# A nanobody against a spirochaete UBC core domain protein

The target, a UBC core domain-containing protein from Spirochaetota: MEQNTLRRAFDLLENDAASLDARRLAWETIVDGNSKWVLIKGFPIPAGYNVSEAEIALMLPESYPTTQIDMVYVSPALSLVSNAPIGALCTEVHDGRNFQRWSRHRTAINQWRPDIDDLGSHLSLVEEWFLKETKKNG

The starting nanobody: QVQLVESGGALVQPGGSLRLSCAASGFTISLYPFRWYRQAPGKEREWVAGMRGFSGGTSYEDSVKGRFTISRDDARNTVYLQMNSLKPEDTAVYYCNVLEFLQYWGQGTQVTVSS

The two are predicted to dock like this:
């Protein structure tokens, strides 16, 4: 019986690992090409989508946490049960699998500040982005 | 039900001090990326200070650095903003929020710094 299916290709910063563990979500770290990725399993998806949970992938830039995490990658692809379109999506292959990329970015109200922003705060924005999409008039 | 309620705003003289409170209910505040904001009349809401979830790392906007201090009381599920050496430029409605709830804002608490 295989014991560990969760990959640990690199270590997360202590606060990042703690944040994921506190969310009680299984996670992996991988290197895909020349990029470091965090894969988060079973991430809750709010009501209004085709699924109730999904896998999240996030690229950690080389200078992270000085350089922000940006966007979010989701599998399976999300769609609204209302059939309202979701803008700024595309499909990318990472870890040998298709991910739906959401082109969403920080703005003036939530600019990246390395002293207080991290993987956990980025996931907080991902939750905000998913919820915001359900509140659009279709 | 998730709620954040700001309090502690008052009229104070320049050079005075205030402590603002942000009481959370319906969720554990220490797990969330907490931020203080303010909005002066006729201006956009702006970030003032922030605290990292879990570890308590902090950061401050340059104009308040050294004068304002964030602290957190996990037992009371409350975050504070200690404001010292207040200036007229600090006059604003102060808001607290976490990054998950940026679409929703409370009424805030009014701080007025005037002679």
């Amino acid at each position: 019986m295989e014991q560990n299916t969760l990959r640990r290709a690199f270590d997360l910063l202590e606060n990042d690992a703690a944040s994921l563990d506190a969310r009680r979500l299984a996670w992996e770290t991988i290197v895909d090409g020349n990029s470091k990725w965090v894969l988060i399993k079973g991430f809750p998806i709010p009501a209004g989508y085709n699924v109730s949970e999904a896998e999240i992938a996030l690229m950690l830039p080389e200078s992270y946490p000085t350089t922000q995490i940006d966007m979010v990658y989701v599998s399976p692809a999300l769609s609204l049960v209302s059939n309202a379109p979701i803008g700024a999506l595309c499909t990318e292959v990472h870890d040998g699998r298709n991910f739906q990329r959401w082109s969403r970015h920080r703005t003036a109200i939530n600019q990246w500040r390395p002293d207080i922003d991290d993987l956990g705060s980025h996931l907080s924005l991902v939750e905000e982005w998913f919820l915001k999409e359900t509140k659009k008039n279709g | 039900q998730v709620q954040l309620v700001e309090s502690g705003g008052a009229l104070v003289q320049p050079g005075g001090s205030l402590r603002l409170s942000c009481a959370a209910s319906g969720f554990t505040i220490s797990l969330y990326p907490f931020r203080w904001y303010r909005q002066a009349p006729g201006k956009e809401r702006e970030w003032v200070a922030g605290m990292r979830g879990f570890s308590g790392g902090t950061s401050y906007e340059d104009s308040v650095k050294g004068r304002f201090t964030i602290s957190r009381d996990d037992a009371r599920n409350t975050v504070y903003l200690q404001m010292n050496s207040l200036k007229p430029e600090d006059t604003a409605v102060y808001y607290c929020n976490v990054l998950e709830f940026l679409q929703y804002w409370g009424q805030g608490t009014q701080v007025t710094v005037s002679s």

The site combines helical surfaces around target Ser19 and Ser121–Glu128 with a loop running from Ile109 to Asp118. In the starting model, the binder's CDR1 and CDR2 gather around target Ile116, CDR3 follows the Ser124 helix, and framework residues Tyr37, Arg45 and Trp105 meet target Ile109.

All structures and binding outcomes here are computed, not measured. Numbering is sequential along each chain, not by an antibody scheme. Every mutation is in the binder, and each variant is built on and compared with the running best.

## CDR1, CDR2 and the acidic loop

We begin with p.Gly50Ser, p.Phe54Tyr and p.Ser55Thr. Gly50 grazes target Ile116, Phe54 rests on target Ser19 and Ala22, and Ser55 has no steady partner. What is the predicted effect on binding? Decline, and a large one. The model cannot place the variant confidently. Each mutation adds bulk, so crowding is plausible, but none can be singled out.

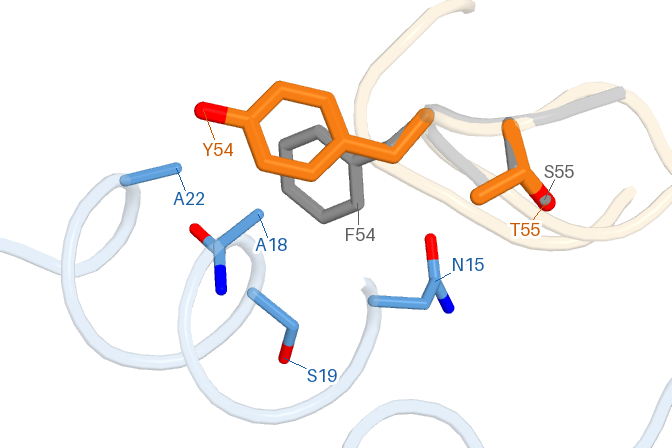
Mutations p.Phe54Tyr and p.Ser55Thr, laid onto the earlier pose near target Asn15, Ser19 and Ala22, with old side chains gray, new ones orange and target residues blue. In every panel, a dashed line is a polar contact in that particular model; the description keeps to bonds found in a majority of the models.

Next come p.Arg35His, p.Arg52Gln and p.Gly57Pro. Arg35 and Arg52 form salt bridges with target Asp117 and Asp118 respectively, while Gly57 brushes target Ile116. Is this a gain-of-affinity combination? No, predicted affinity falls sharply. Again no reliable pose emerges. Removing positive charge beside an acidic loop may be costly, though proline could also distort CDR2.

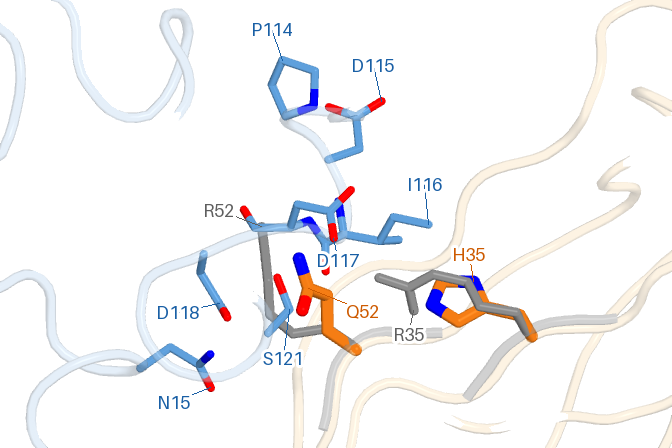
Mutations p.Arg52Gln and p.Arg35His, laid onto the earlier pose beside target Asp115–Asp118.

The mutation p.Ser55Asp replaces a serine with no consistent target contact. Which should bind more tightly, the variant or the running best? The running best, by a wide margin. The variant has no dependable pose, and the contacts do not explain why. Negative charge may be unwelcome near this acidic target surface.

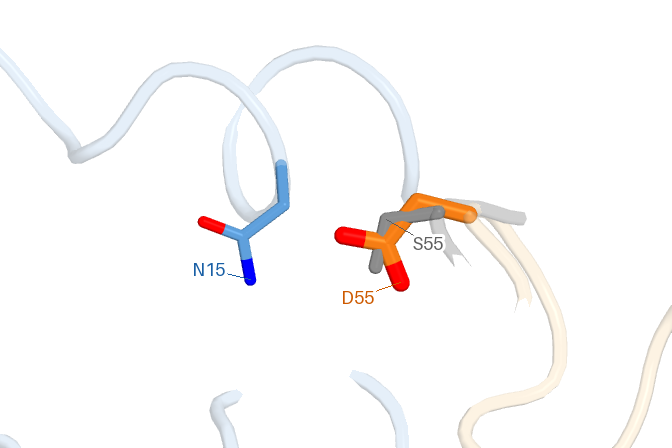
The p.Ser55Asp mutation near target Asn15.

Now consider p.Pro33Leu, p.Gly57Arg and p.Glu100Ala. Pro33 lies against target Ser121 and Ser124, and Gly57 hardly reaches the target. Glu100 hydrogen-bonds to target Ser124 but sits near the like-charged Glu127. Do these mutations make the binder less effective? No, it is predicted to be more effective, and all three carry forward in the new running best.

Leu33 packs against target Ile116 and Ser121, Arg57 forms a salt bridge with target Asp115, and Ala100 bonds to target Ser124 through its backbone. Arg35 trades its salt bridge for a hydrogen bond to target Asn110. Nonpolar packing, charge pairing and reduced repulsion could all contribute.

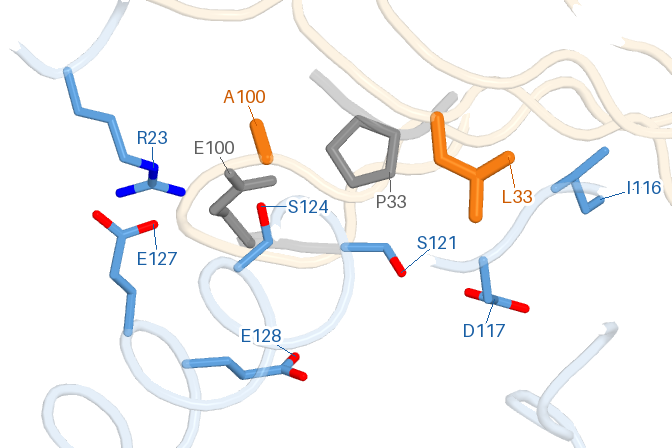
Mutations p.Glu100Ala and p.Pro33Leu among target Ile116, Ser121, Ser124 and Glu127.

## CDR3 and CDR2 on the helices

In the running best, Leu102 leans on target Glu128 and Leu131. What verdict describes the modelled consequence of p.Leu102Tyr? None. Tyrosine keeps those partners and reaches target Lys132, but the extra surface apparently buys little. Leucine stays.

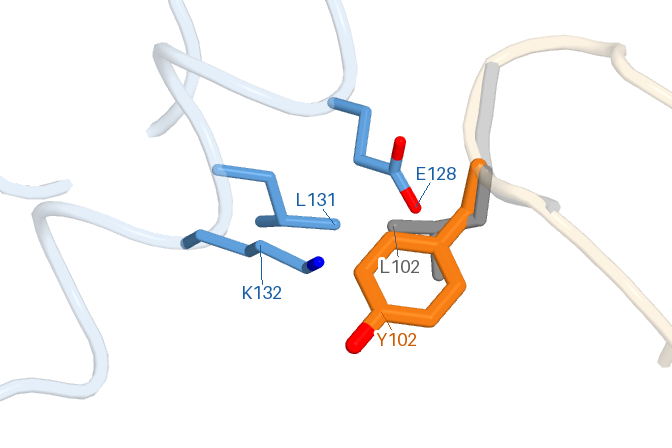
The p.Leu102Tyr mutation beside target Glu128, Leu131 and Lys132.

The next variant pairs two reversions, p.Arg57Gly and p.Ala100Glu, with p.Gln103Glu. Arg57 engages target Asp115, Ala100 bonds to target Ser124, and Gln103 skims target Asn110 and Glu128. Does affinity rise? No, it is predicted to drop steeply. Glu103 finds a salt bridge with target Lys132, but the Asp115 contact disappears and Glu100 again faces target Glu127. Together the mutations make the binder more negative, probably a poor match for this site.

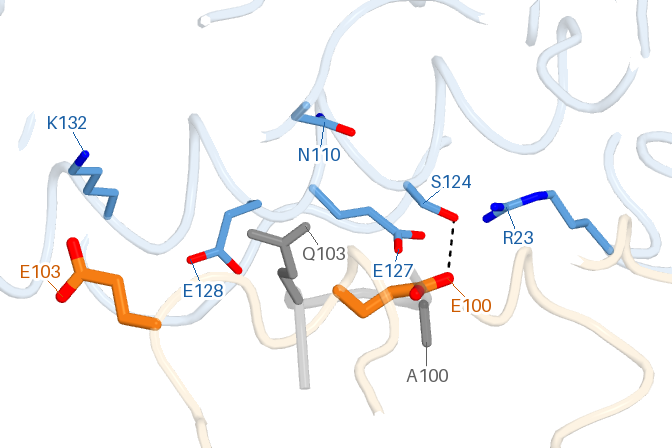
Mutations p.Ala100Glu and p.Gln103Glu near target Glu127, Glu128 and Lys132.

Take p.Gly50Lys, p.Phe54Pro and p.Ser59Thr together. Gly50 and Ser59 border target Ile116, while Phe54 now covers target Ala18, Ser19 and Ala22. Does the model favor this variant or the running best? The running best, very strongly. The variant's placement is uncertain. Lysine may not fit where glycine sits, and proline removes the aromatic ring while constraining the loop, but their effects cannot be separated.

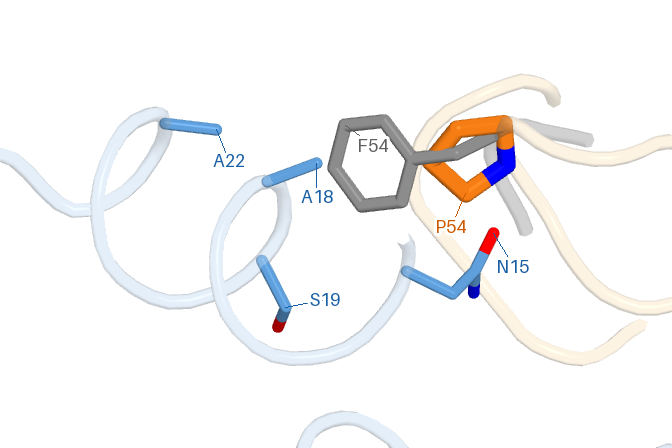
The p.Phe54Pro mutation, laid onto the earlier pose beside target Ala18, Ser19 and Ala22.

With p.Leu102Ile, the side chain against target Glu128 and Leu131 branches closer to the backbone. Is the binder less effective? No, it is predicted to be about equally effective, so leucine remains. Isoleucine keeps both partners and adds target Glu127, suggesting that side-chain shape matters little here.

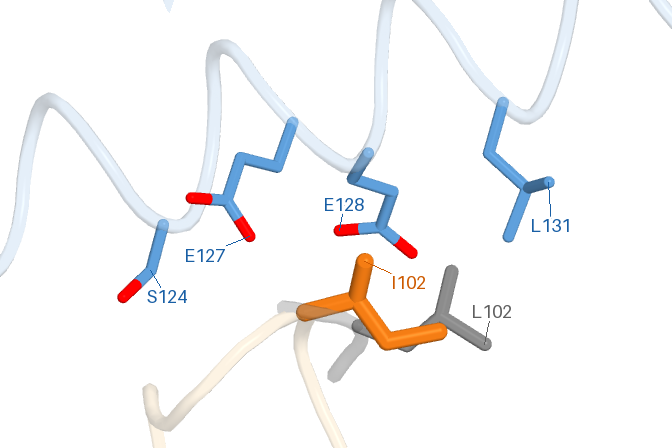
The p.Leu102Ile mutation beside target Glu127, Glu128 and Leu131.

The mutation p.Leu102Gly removes that same side chain from target Glu128 and Leu131. How would one word sum up the predicted change in binding? Improvement, and Gly102 joins the running best. Its backbone hydrogen-bonds to the backbone of target Ser124. Phe101 gains a backbone bond to target Glu127 and Gln103 bonds to target Asn110, although Ala100 loses its bond to Ser124. Glycine's small size and flexibility probably let CDR3 settle against the helix in a way that leucine, isoleucine and tyrosine do not.

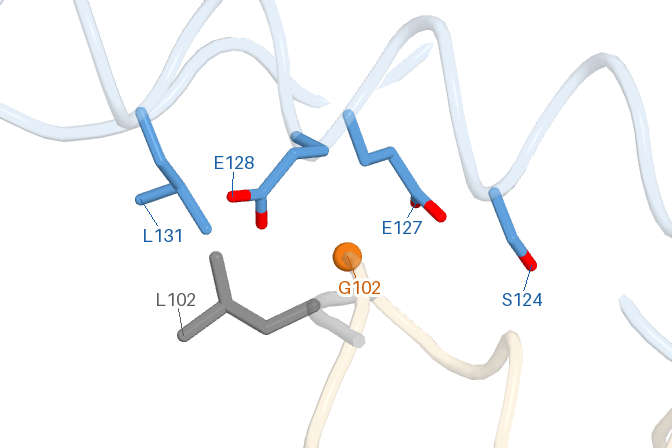
The p.Leu102Gly mutation near target Ser124, Glu127, Glu128 and Leu131.

Ser55 now makes a backbone hydrogen bond to target Asn15. Is p.Ser55Phe a gain-of-affinity substitution? No, it reduces predicted affinity. The new ring lies on target Glu14 and Asn15, but neighboring Phe54 loses its hold on target Ser19 and Ala22. As with aspartate, replacing this small, neutral residue may unsettle CDR2.

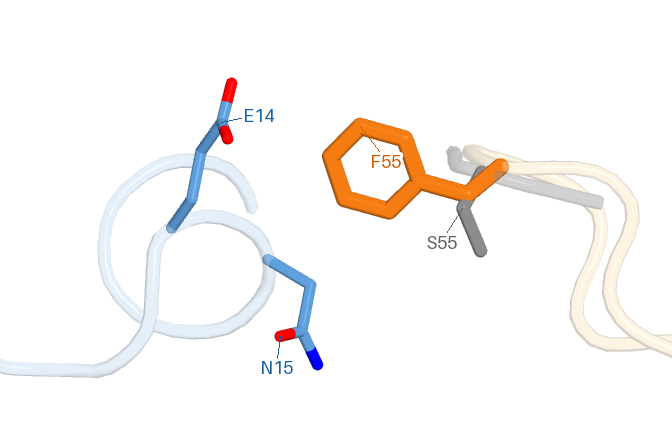
The p.Ser55Phe mutation beside target Glu14 and Asn15.

Leu99 packs against target Ser121 and Leu125, and its backbone bonds to target Ser124. Which is expected to bind more tightly, p.Leu99Glu or the running best? The running best, by far. Glutamate gives up the Leu125 contact and approaches target Asp117, while Gly102 loses its bond to the helix. The likely problem is an acid placed beside another acid, in a spot suited to a nonpolar group.

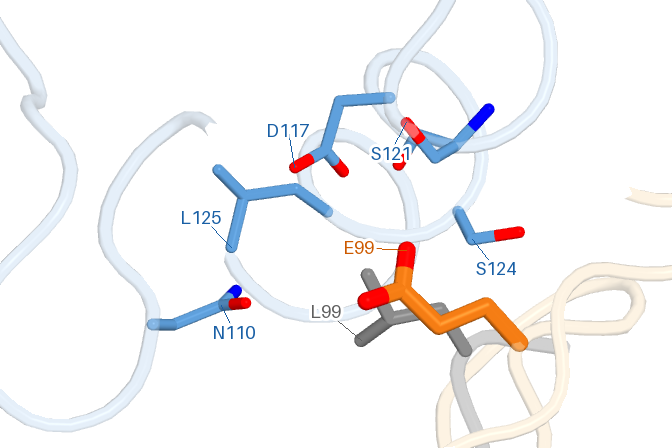
The p.Leu99Glu mutation among target Asp117, Ser121, Ser124 and Leu125.

The mutation p.Phe54Gln changes the ring covering target Ala18, Ser19 and Ala22. Does it make the binder less effective? Yes, according to the prediction. Glutamine hydrogen-bonds to target Ser19, including its backbone, but no longer packs on the alanines. Polar bonds, which compete with water, seem a poor exchange for a ring lying across small side chains.

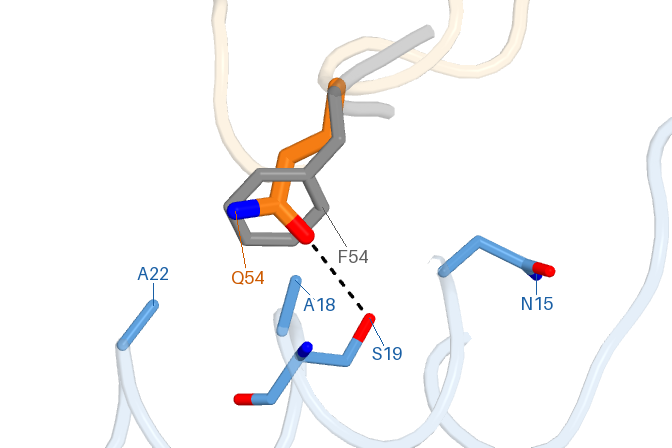
The p.Phe54Gln mutation beside target Ala18, Ser19 and Ala22.

Another variant combines p.Ser55Tyr, p.Ala100Gln and p.Phe101Leu. Ser55 and Phe101 make backbone bonds to target Asn15 and Glu127 respectively, and Ala100 only grazes target Ser124. What happens to computed binding? Decline, and a steep one. The binder shifts, putting Tyr55 on target Pro44, Pro46 and Glu127, Gln100 on target Asp118, and Leu101 on target Ile116. These contacts belong to a different pose, so they say little about which mutation is responsible.

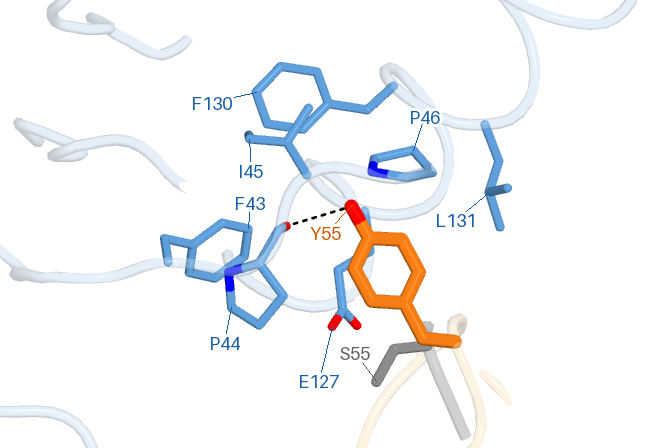
The p.Ser55Tyr mutation near target Pro44, Pro46 and Glu127, with the old binder laid onto the new pose.

## CDR2 around target Asp115 and Asp118

Arg52 lies across target Asn15, Ile116 and Asp118. Does p.Arg52Met bring a gain in affinity? No, predicted affinity falls. Methionine still touches Ile116 and Asp118 but misses Asn15, and Ser55 loses its bond there too. Arginine's reach and charge probably both help, even though the running best shows no salt bridge from this position.

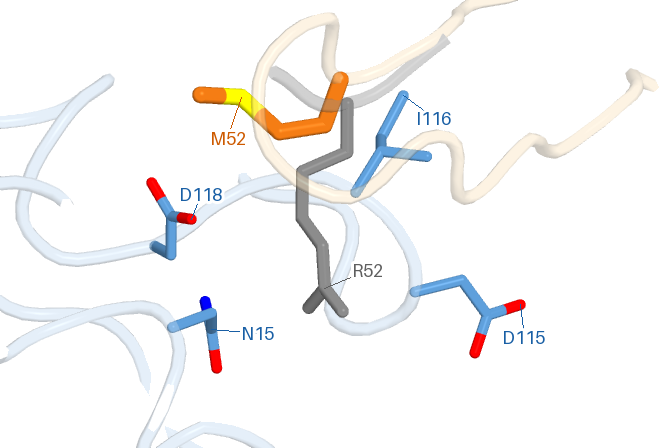
The p.Arg52Met mutation among target Asn15, Ile116 and Asp118.

Arg57 both packs against target Asp115 and forms a salt bridge with it. Which is the tighter predicted binder, p.Arg57His or the running best? Neither; they look about equivalent, and arginine stays. Histidine keeps the packing without the salt bridge, while Arg52 gains one with target Asp118. Either the original bridge matters little or the new one compensates.

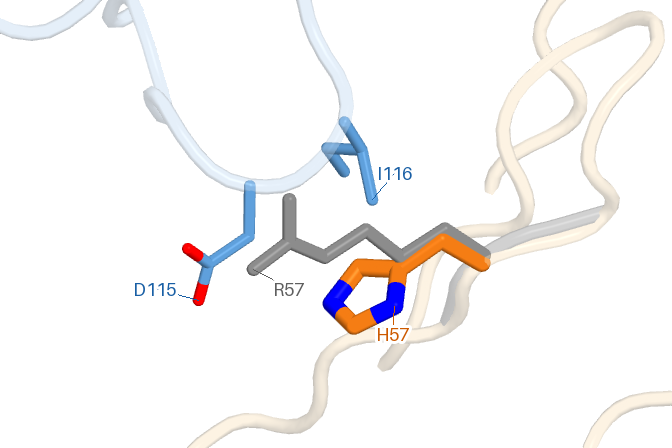
The p.Arg57His mutation beside target Asp115 and Ile116.

## What this target wants

The best design overall carries p.Pro33Leu, p.Gly57Arg, p.Glu100Ala and p.Leu102Gly. It is predicted to bind far better than the start, with a confidently modelled interface.

Its sequence is: QVQLVESGGALVQPGGSLRLSCAASGFTISLYLFRWYRQAPGKEREWVAGMRGFSGRTSYEDSVKGRFTISRDDARNTVYLQMNSLKPEDTAVYYCNVLAFGQYWGQGTQVTVSS

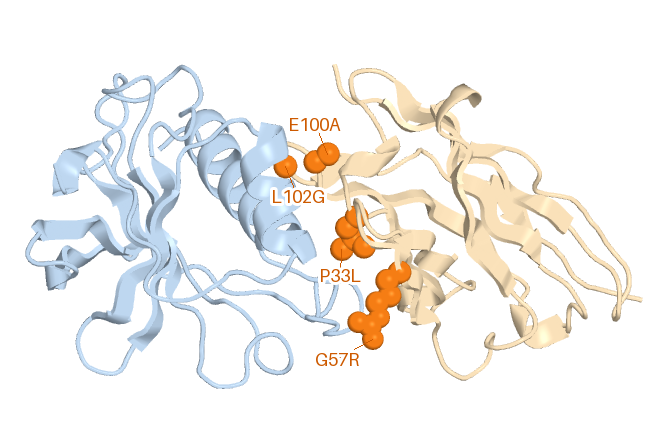
The final complex, with the target pale blue, the binder pale orange and side chains that differ from the start as orange spheres.

The predictions favor nonpolar cover for the helices, with binder Phe54 over target Ala18, Ser19 and Ala22, and binder Leu99 against target Ser121 and Leu125. Binder Leu33, Trp47 and Ser59 surround target Ile116, while Tyr37, Arg45 and Trp105 hold target Ile109, though none of these is tested alone.

Along the acidic loop, the models prefer arginine to methionine at binder position 52 and accept arginine or histidine at 57. They favor a small, neutral serine at 55 and glycine at 102, where backbone bonding appears more useful than side-chain packing. Alanine at 100 avoids a like charge near target Glu127, although its separate contribution is unknown.

The predictions argue against acids at binder positions 55 and 99, a bulky ring at 55, and glutamine at 54. Enlarging Gly50 or putting proline in CDR2 also looks risky, but that evidence comes only from combined mutations.